# Editing a minibinder against a DUF1653 domain-containing protein

The target is a DUF1653 domain-containing protein: MYQHCKGKFYKVIGVARHSETLEEVVIYEALYDDEKFGKNAMWVRPKKMFLENVTVDGKIVPRFKFTGNQ

The starting binder has 81 residues: SNFDFVLNLKDVEDYGPVVVYREKGSKEAMVAVIEKESDEEDGDGPVYKVTDMFWVDLSKVSSSEDLKKKVVERIRERRAQ

Backbone model:
């Protein structure tokens, strides 16, 4: 289970690779309901961006922090 | 280990790319149709929403081009309903 830097929780479904560019992407599922996007919406983003650090309120934190399997 | 990939459908139809996810040894794969949702709203860059999802029987696929064709046909069928 991962926690996004804005506080919401996600489950990683898998990692896929672009067949032409070899760029990797992460497939992940929201562990919450959203009015706009529905229940347990699924998302895709570049793996590099999933794993990188970002700046939040002047602090460098991981975009997605691993929080265990619970 | 898993063999996953993203298919570029631009050459066949004016769709965005799809993600094809398969567990090692499986004859079936999940196809996720994605659409760009935001590239800068929360400072995260490109984020894609999965807008449709279905299974494809890879045992009946003879090539990557055959897979693209079958995926496009399935998307068309699903959107026609």
């Amino acid at each position: 289970m991962y926690q996004h830097c804005k506080g919401k929780f996600y489950k990683v479904i898998g990692v896929a690779r672009h067949s032409e560019t070899l760029e990797e992407v992460v497939i992940y599922e929201a562990l919450y309901d959203d009015e706009k996007f529905g229940k347990n919406a699924m998302w895709v983003r570049p793996k590099k961006m999933f794993l990188e650090n970002v700046t939040v309120d002047g602090k460098i934190v991981p975009r997605f922090k691993f929080t265990g399997n619970q | 280990s898993n063999f996953d990939f993203v298919l570029n459908l631009k050459d066949v139809e004016d769709y965005g790319p799809v993600v094809v996810y398969r567990e090692k040894g499986s004859k079936e794969a999940m196809v996720a149709v994605i659409e760009k949702e935001s590239d800068e709203e929360d400072g995260d860059g490109p984020v894609y929403k999965v807008t449709d999802m279905f299974w494809v029987d890879l045992s009946k696929v003879s090539s990557s081009e055959d897979l693209k064709k079958k995926v496009v046909e399935r998307i068309r069928e699903r959107r026609a309903q």

The site is built largely from the target's strands. In the starting model, binder Y48 and V50 pair backbone to backbone with target V44 and M42, while the binder's N-terminal loop runs along target R17. Binder side chains cover hydrophobic target residues I27, M42 and V44 and the aromatic pair F37 and W43. An acidic binder loop faces target K6, R45 and R63.

All structures and outcomes here come from a prediction model, and none is measured. Each mutant is compared with the incumbent, the best design up to that point.

## D4→H + V6→K + E37→D + Y48→A

Binder D4 and V6 form backbone hydrogen bonds with target R17. Binder E37 lies against target F37 and W43, and binder Y48 meets target V44 through both backbone pairing and packing.

Predicted binding is essentially unchanged, so the starting design stays. The bonds from positions 4 and 6 disappear and the shorter D37 loses the aromatic pair, but A48 keeps its backbone pairing. The binder also shifts, pairing its V18 with target S19, which may offset the losses.

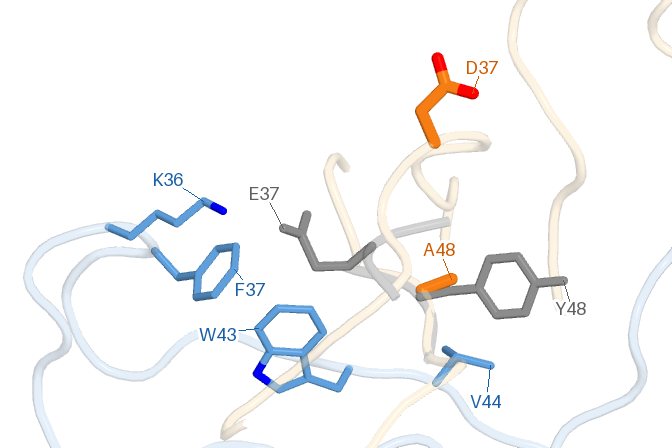
Y48→A and E37→D near target F37, W43 and V44, with old side chains in gray, new ones in orange and target residues in blue. Dashes in these pictures mark polar contacts in a single prediction; the text counts only contacts that most of the models share.

## N8→R + I34→Y + G45→F + V50→I

Binder N8 hydrogen-bonds to target E20, and binder I34, G45 and V50 touch target V44, M49 and M42 respectively, the glycine only lightly.

Predicted affinity decreases, and the edits are dropped. The model cannot place this mutant reliably. Every replacement is larger, so crowding is plausible, but this mutant alone cannot identify a culprit.

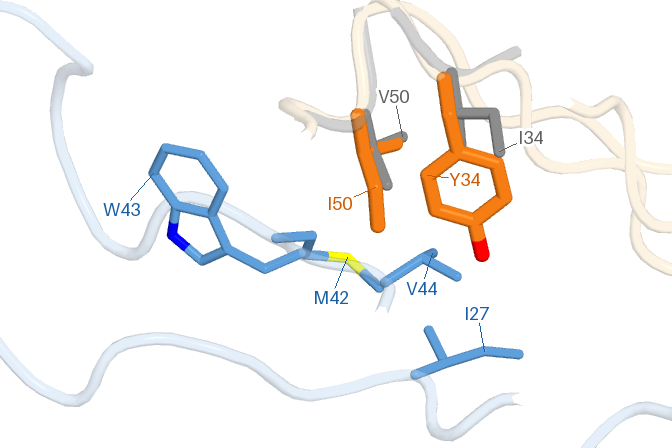
V50→I and I34→Y, laid onto the earlier design's pose, beside target I27, M42, W43 and V44.

## N8→S

This edit shortens the binder side chain that hydrogen-bonds to target E20.

Predicted affinity holds steady, and N8 is kept. The serine makes backbone hydrogen bonds involving target R17 and S19 and rests against target H18, while binder D42 loses its packing with target K6. It looks like an even trade.

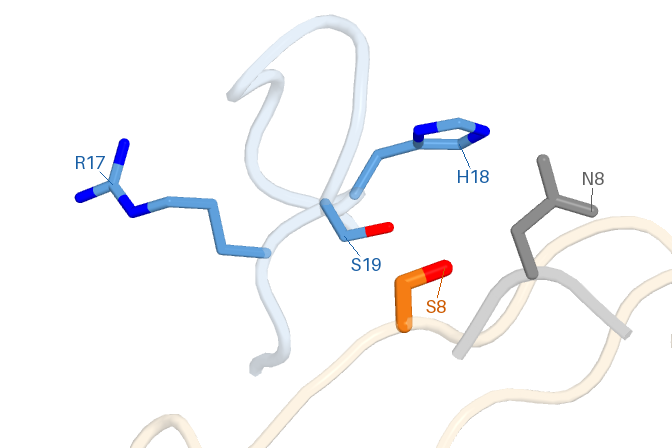
N8→S with target R17, H18 and S19, the old binder laid onto the new pose.

## F5→Y

Binder F5, in the N-terminal loop, leans on target S19. Tyrosine adds a hydroxyl to its ring.

The mutant is expected to bind about as well as the incumbent and is not adopted. Y5 only grazes target A16 and R17, and some packing by binder D42, D44 and M53 disappears, suggesting those contacts contribute little.

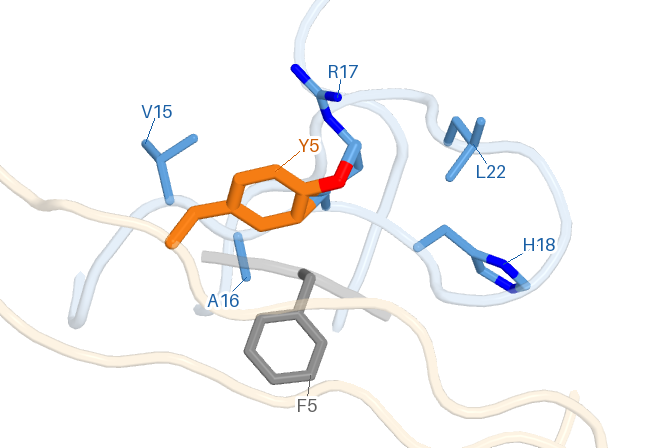
F5→Y near target A16, R17 and H18, the old binder laid onto the new pose.

## N8→R

Here arginine alone replaces binder N8, the first-strand partner of target E20.

Predicted binding is reduced, with no dependable pose, and the edit is rejected. A positive charge near a glutamate sounds attractive, but the long side chain may fit poorly where serine is tolerated. This edit could account for the decline of the earlier combination, though that does not clear its companions.

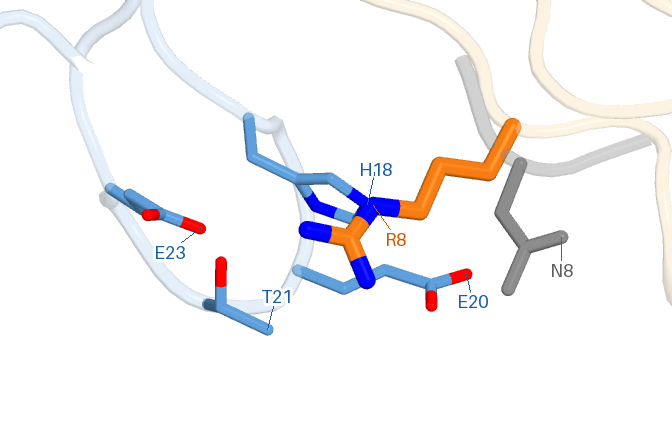
N8→R, laid onto the earlier design's pose, near target H18, E20, T21 and E23.

## E40→P

Binder E40 sits in the acidic loop and has no consistent contact with the target.

Predicted affinity increases, and this mutant becomes the incumbent. P40 nestles against target F37 and W43. Binder D39 gains a salt bridge to target R45, and binder M30 and E41 reach target M42 and H4, although binder I34 loses its packing and D44 loses hydrogen bonds. Proline's nonpolar ring suits aromatic faces, and its restricted backbone may also help organize the loop.

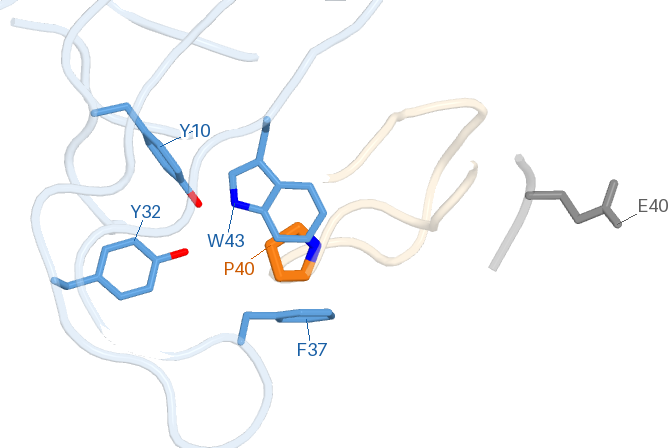
E40→P with target Y10, Y32, F37 and W43, the old binder laid onto the new pose.

## E41→D

In the new incumbent, binder E41 touches target H4, K6 and K8 and hydrogen-bonds to target Y10 and the K8 backbone.

Shortening it leaves predicted binding about the same, so E41 stays. Aspartate still reaches target H4 and K6 and keeps the bond to Y10, which probably preserves most of this position's contribution.

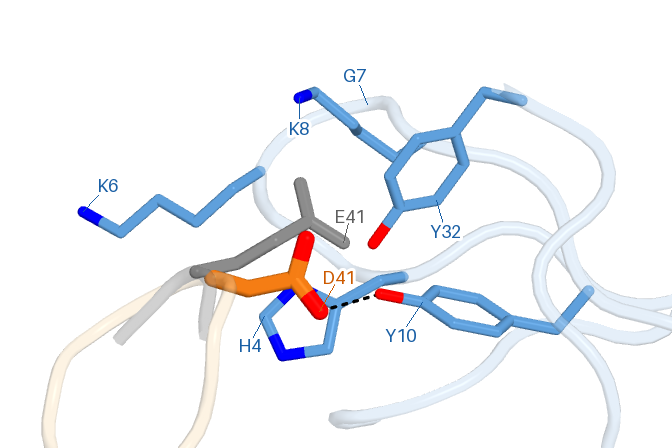
E41→D among target H4, K6, K8 and Y10.

## Y48→I

Binder Y48, on the fourth strand, pairs with the backbone of target V44 and also presses against that residue.

Predicted affinity decreases sharply, and the edit is discarded. No trustworthy pose remains to explain why. Losing the ring may not be the whole story, since alanine is tolerated in the first mutant, albeit with other edits and a shifted pose. Isoleucine's branching next to the backbone might be awkward here.

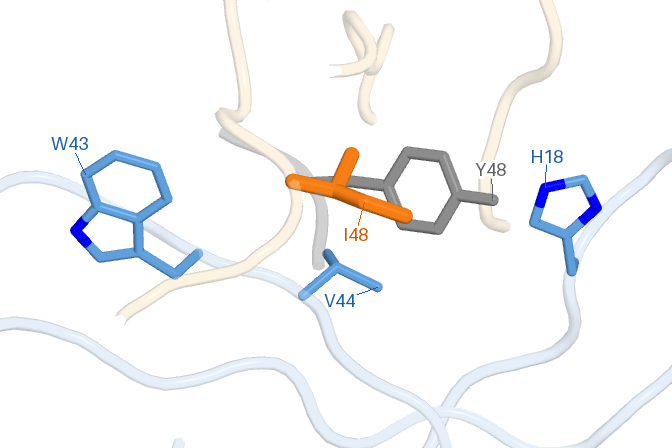
Y48→I beside target H18, W43 and V44.

## N8→Y

With P40 in place, binder N8 no longer has a regular partner on the target.

There is no appreciable change in predicted affinity, and the incumbent stands. Y8 merely brushes target S19. The pose moves, bringing binder E41 to target Y32 while separating binder P40 from target F37, and these changes may cancel. Bulk alone therefore seems not to explain the arginine result.

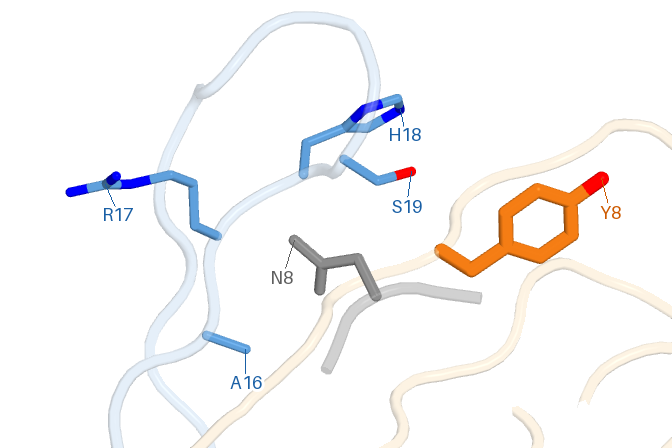
N8→Y alongside target A16, R17, H18 and S19.

## K49→S

Binder K49, on the fourth strand, lies across target F37 and W43.

This mutant is expected to be a much weaker binder and is set aside. Serine retains contact with target W43 but not F37, and binder P40 also comes away from W43. The lysine is probably valuable for its long hydrocarbon stem, which can cover both rings.

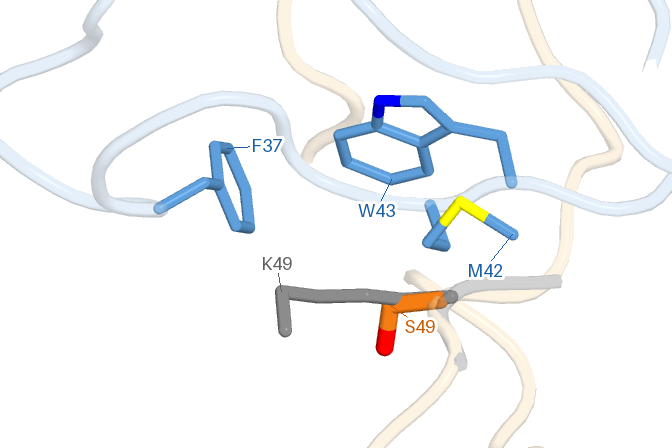
K49→S with target F37, M42 and W43.

## V18→T + Y48→D + K49→A + V50→A

Binder V18 has no stable target contact, while binder Y48, K49 and V50 run along target V44, W43 and M42.

Predicted binding is greatly reduced, the model finds no convincing arrangement, and the incumbent remains. Trimming nonpolar surface from this strand while adding aspartate, a poor strand former, is a likely cause, though the individual effects cannot be separated.

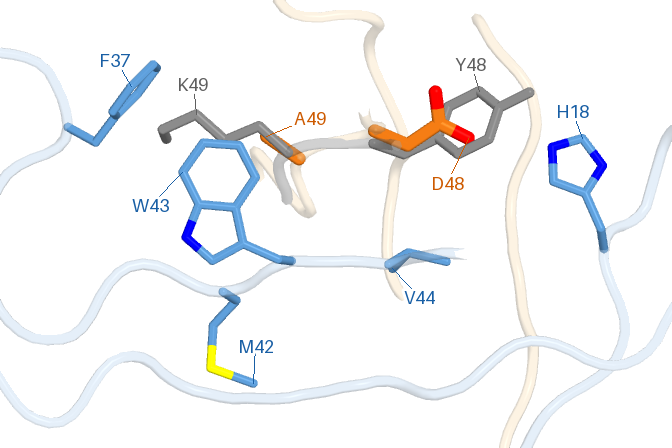
Y48→D and K49→A near target F37, M42, W43 and V44.

## V6→E

In the incumbent, binder V6 rests against target A16. The edit puts a charge at this loop position.

Predicted binding is effectively unchanged, and valine is retained. E6 makes no lasting contact, so the packing it gives up appears dispensable.

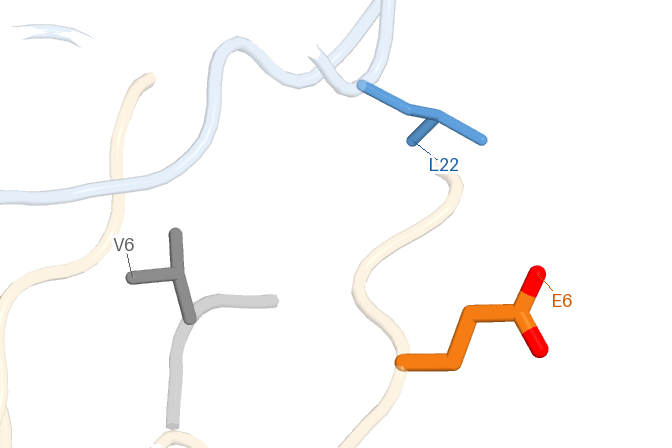
V6→E with target L22, the old binder laid onto the new pose.

## S1→Q + N8→D + P17→R + Y48→M

Binder S1 skims target G14, binder N8 and P17 have no steady partners, and binder Y48 sits against target V44.

A large decrease in predicted affinity rules this mutant out, and its placement is uncertain. The isoleucine result makes position 48 a suspect, but any of the other edits could contribute.

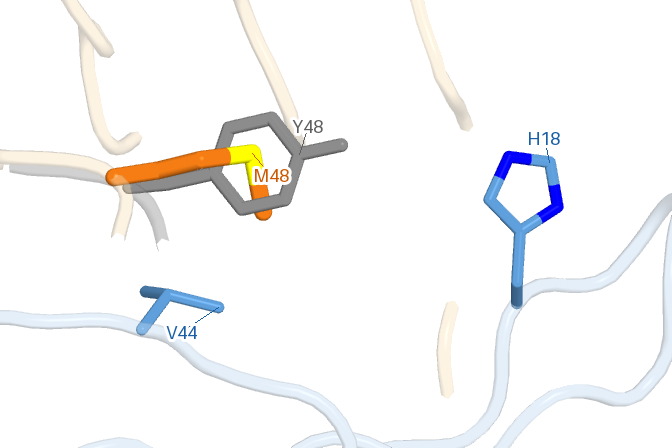
Y48→M beside target H18 and V44.

## D39→E

Binder D39 hydrogen-bonds to target H4 and forms a salt bridge with target R45. Glutamate extends the same charge by a methylene.

Predicted affinity stays level, so D39 remains. E39 gives up those interactions for glancing contact with target K36 and F37, while binder E41 gains a hydrogen bond to target Y32. The loop seems to have several comparable arrangements.

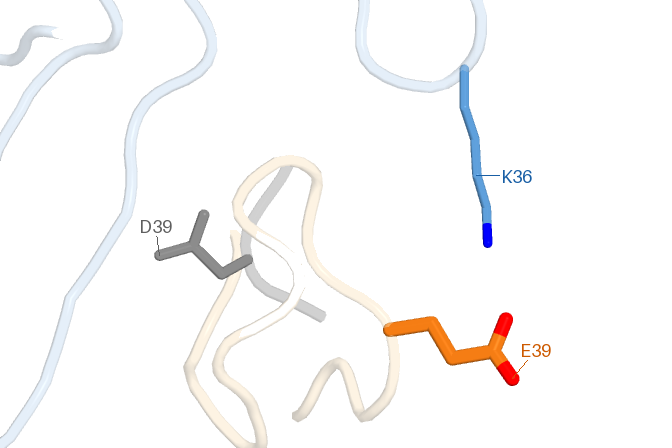
D39→E with target K36, the old binder laid onto the new pose.

## L7→N + L9→M + K10→Y + A32→L

Binder L7, L9 and K10 lie on the first strand, and A32 on the third. None consistently touches the target.

Predicted binding is greatly improved, and all these edits join P40 in the new incumbent. In a shifted pose, binder N7 pairs with the backbone of target R17. Binder M9 pairs with target R17 and S19 and fits against target H18 and V25. Binder L32 covers target I27 and M42, whereas binder Y10 hardly reaches target S19.

Strand pairing and added hydrophobic burial probably outweigh the loop contacts that are lost, including the salt bridge from binder D39. No single edit can be given the credit.

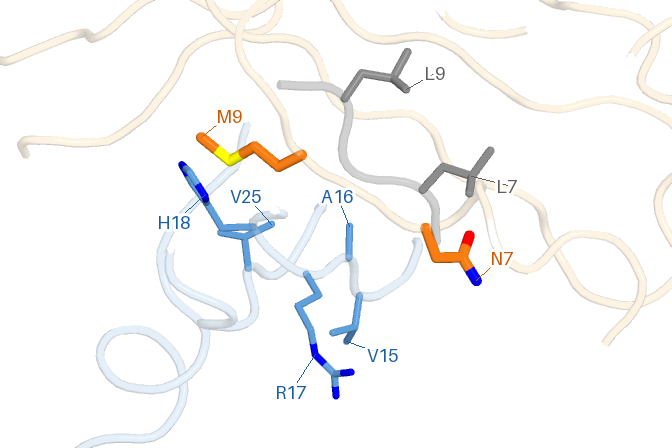
L9→M and L7→N near target A16, R17, H18 and V25, the old binder laid onto the new pose.

## F3→Y + D39→P + K49→M + T51→N

Binder F3 and T51 lack regular target contacts. Binder D39 now just grazes target K36 and F37, and binder K49 still spans target F37 and W43.

The mutant is expected to be neither a stronger nor a weaker binder, and it is not carried forward. Binder M49 covers both rings, P39 meets target W43, and Y3 and N51 remain unengaged. This fits the idea that position 49 needs nonpolar reach more than charge.

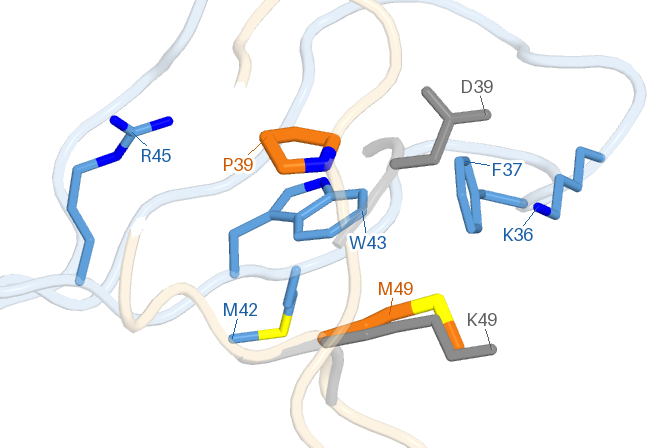
K49→M and D39→P near target K36, F37, W43 and R45.

## N7→D + M9→H + D42→L + K49→I

Binder N7 and M9 pair with the target backbone around R17. Binder D42 touches target H4 and forms a salt bridge with target R45, and binder K49 covers the aromatic pair.

Predicted affinity decreases steeply, leaving the incumbent in place. The pose changes: binder D7 and H9 disengage, V19 leaves target I27 and V44, and L32 leaves target M42. Binder L42 contacts target H4, C5 and K6 but cannot form a salt bridge, while I49 still touches both rings. Loss of the first-strand pairing and nearby packing is a plausible cause, although no edit is isolated.

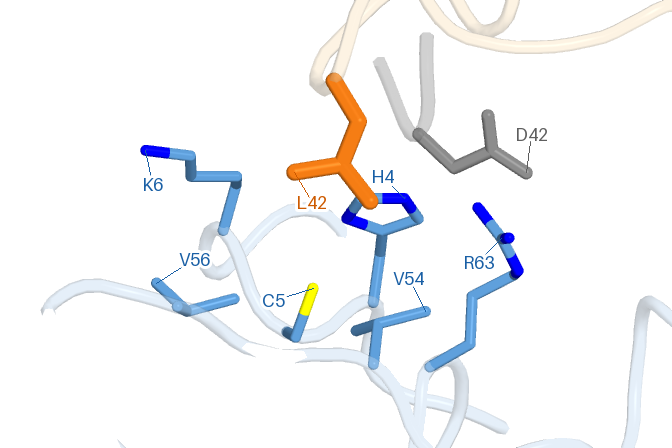
D42→L near target H4, C5, K6 and R63, the old binder laid onto the new pose.

## The final design and what the target wants

The best design carries L7→N + L9→M + K10→Y + A32→L + E40→P. It has a confidently modelled interface and is expected to be a much stronger binder than the starting design.

Final sequence: SNFDFVNNMYDVEDYGPVVVYREKGSKEAMVLVIEKESDPEDGDGPVYKVTDMFWVDLSKVSSSEDLKKKVVERIRERRAQ

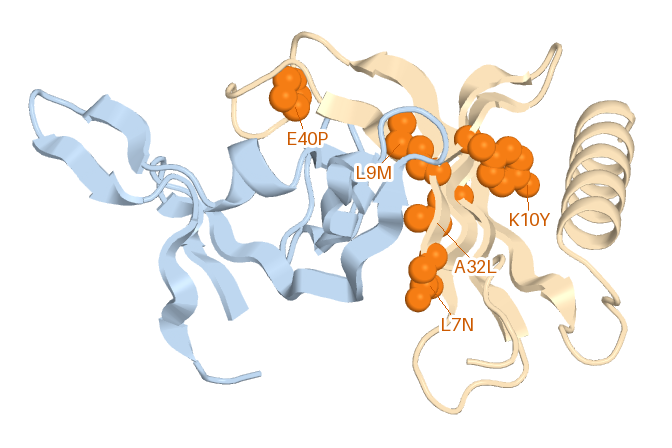
The final complex, with the target in pale blue, the binder in pale orange and side chains that differ from the start as orange spheres.

The predictions favor backbone pairing along two stretches: binder positions 7 and 9 with target R17 and S19, and binder positions 48 and 50 with target V44 and M42. They also favor nonpolar coverage of target V25, I27, M42 and V44, supplied here by binder M9, V19, Y21, L32, Y48 and V50.

At target F37 and W43, the modelled preference is for proline at binder position 40 and a long side chain, such as lysine or methionine, at 49. Acidic binder D42 and D44 complement target R45, with D44 also reaching R63, while either acid serves at binder positions 39 and 41.

The predictions argue against arginine at binder position 8, isoleucine at 48 and serine at 49. Tyrosine is the safest choice at 48, and combinations that strip the fourth strand's side chains or undo the first strand's pairing are best avoided.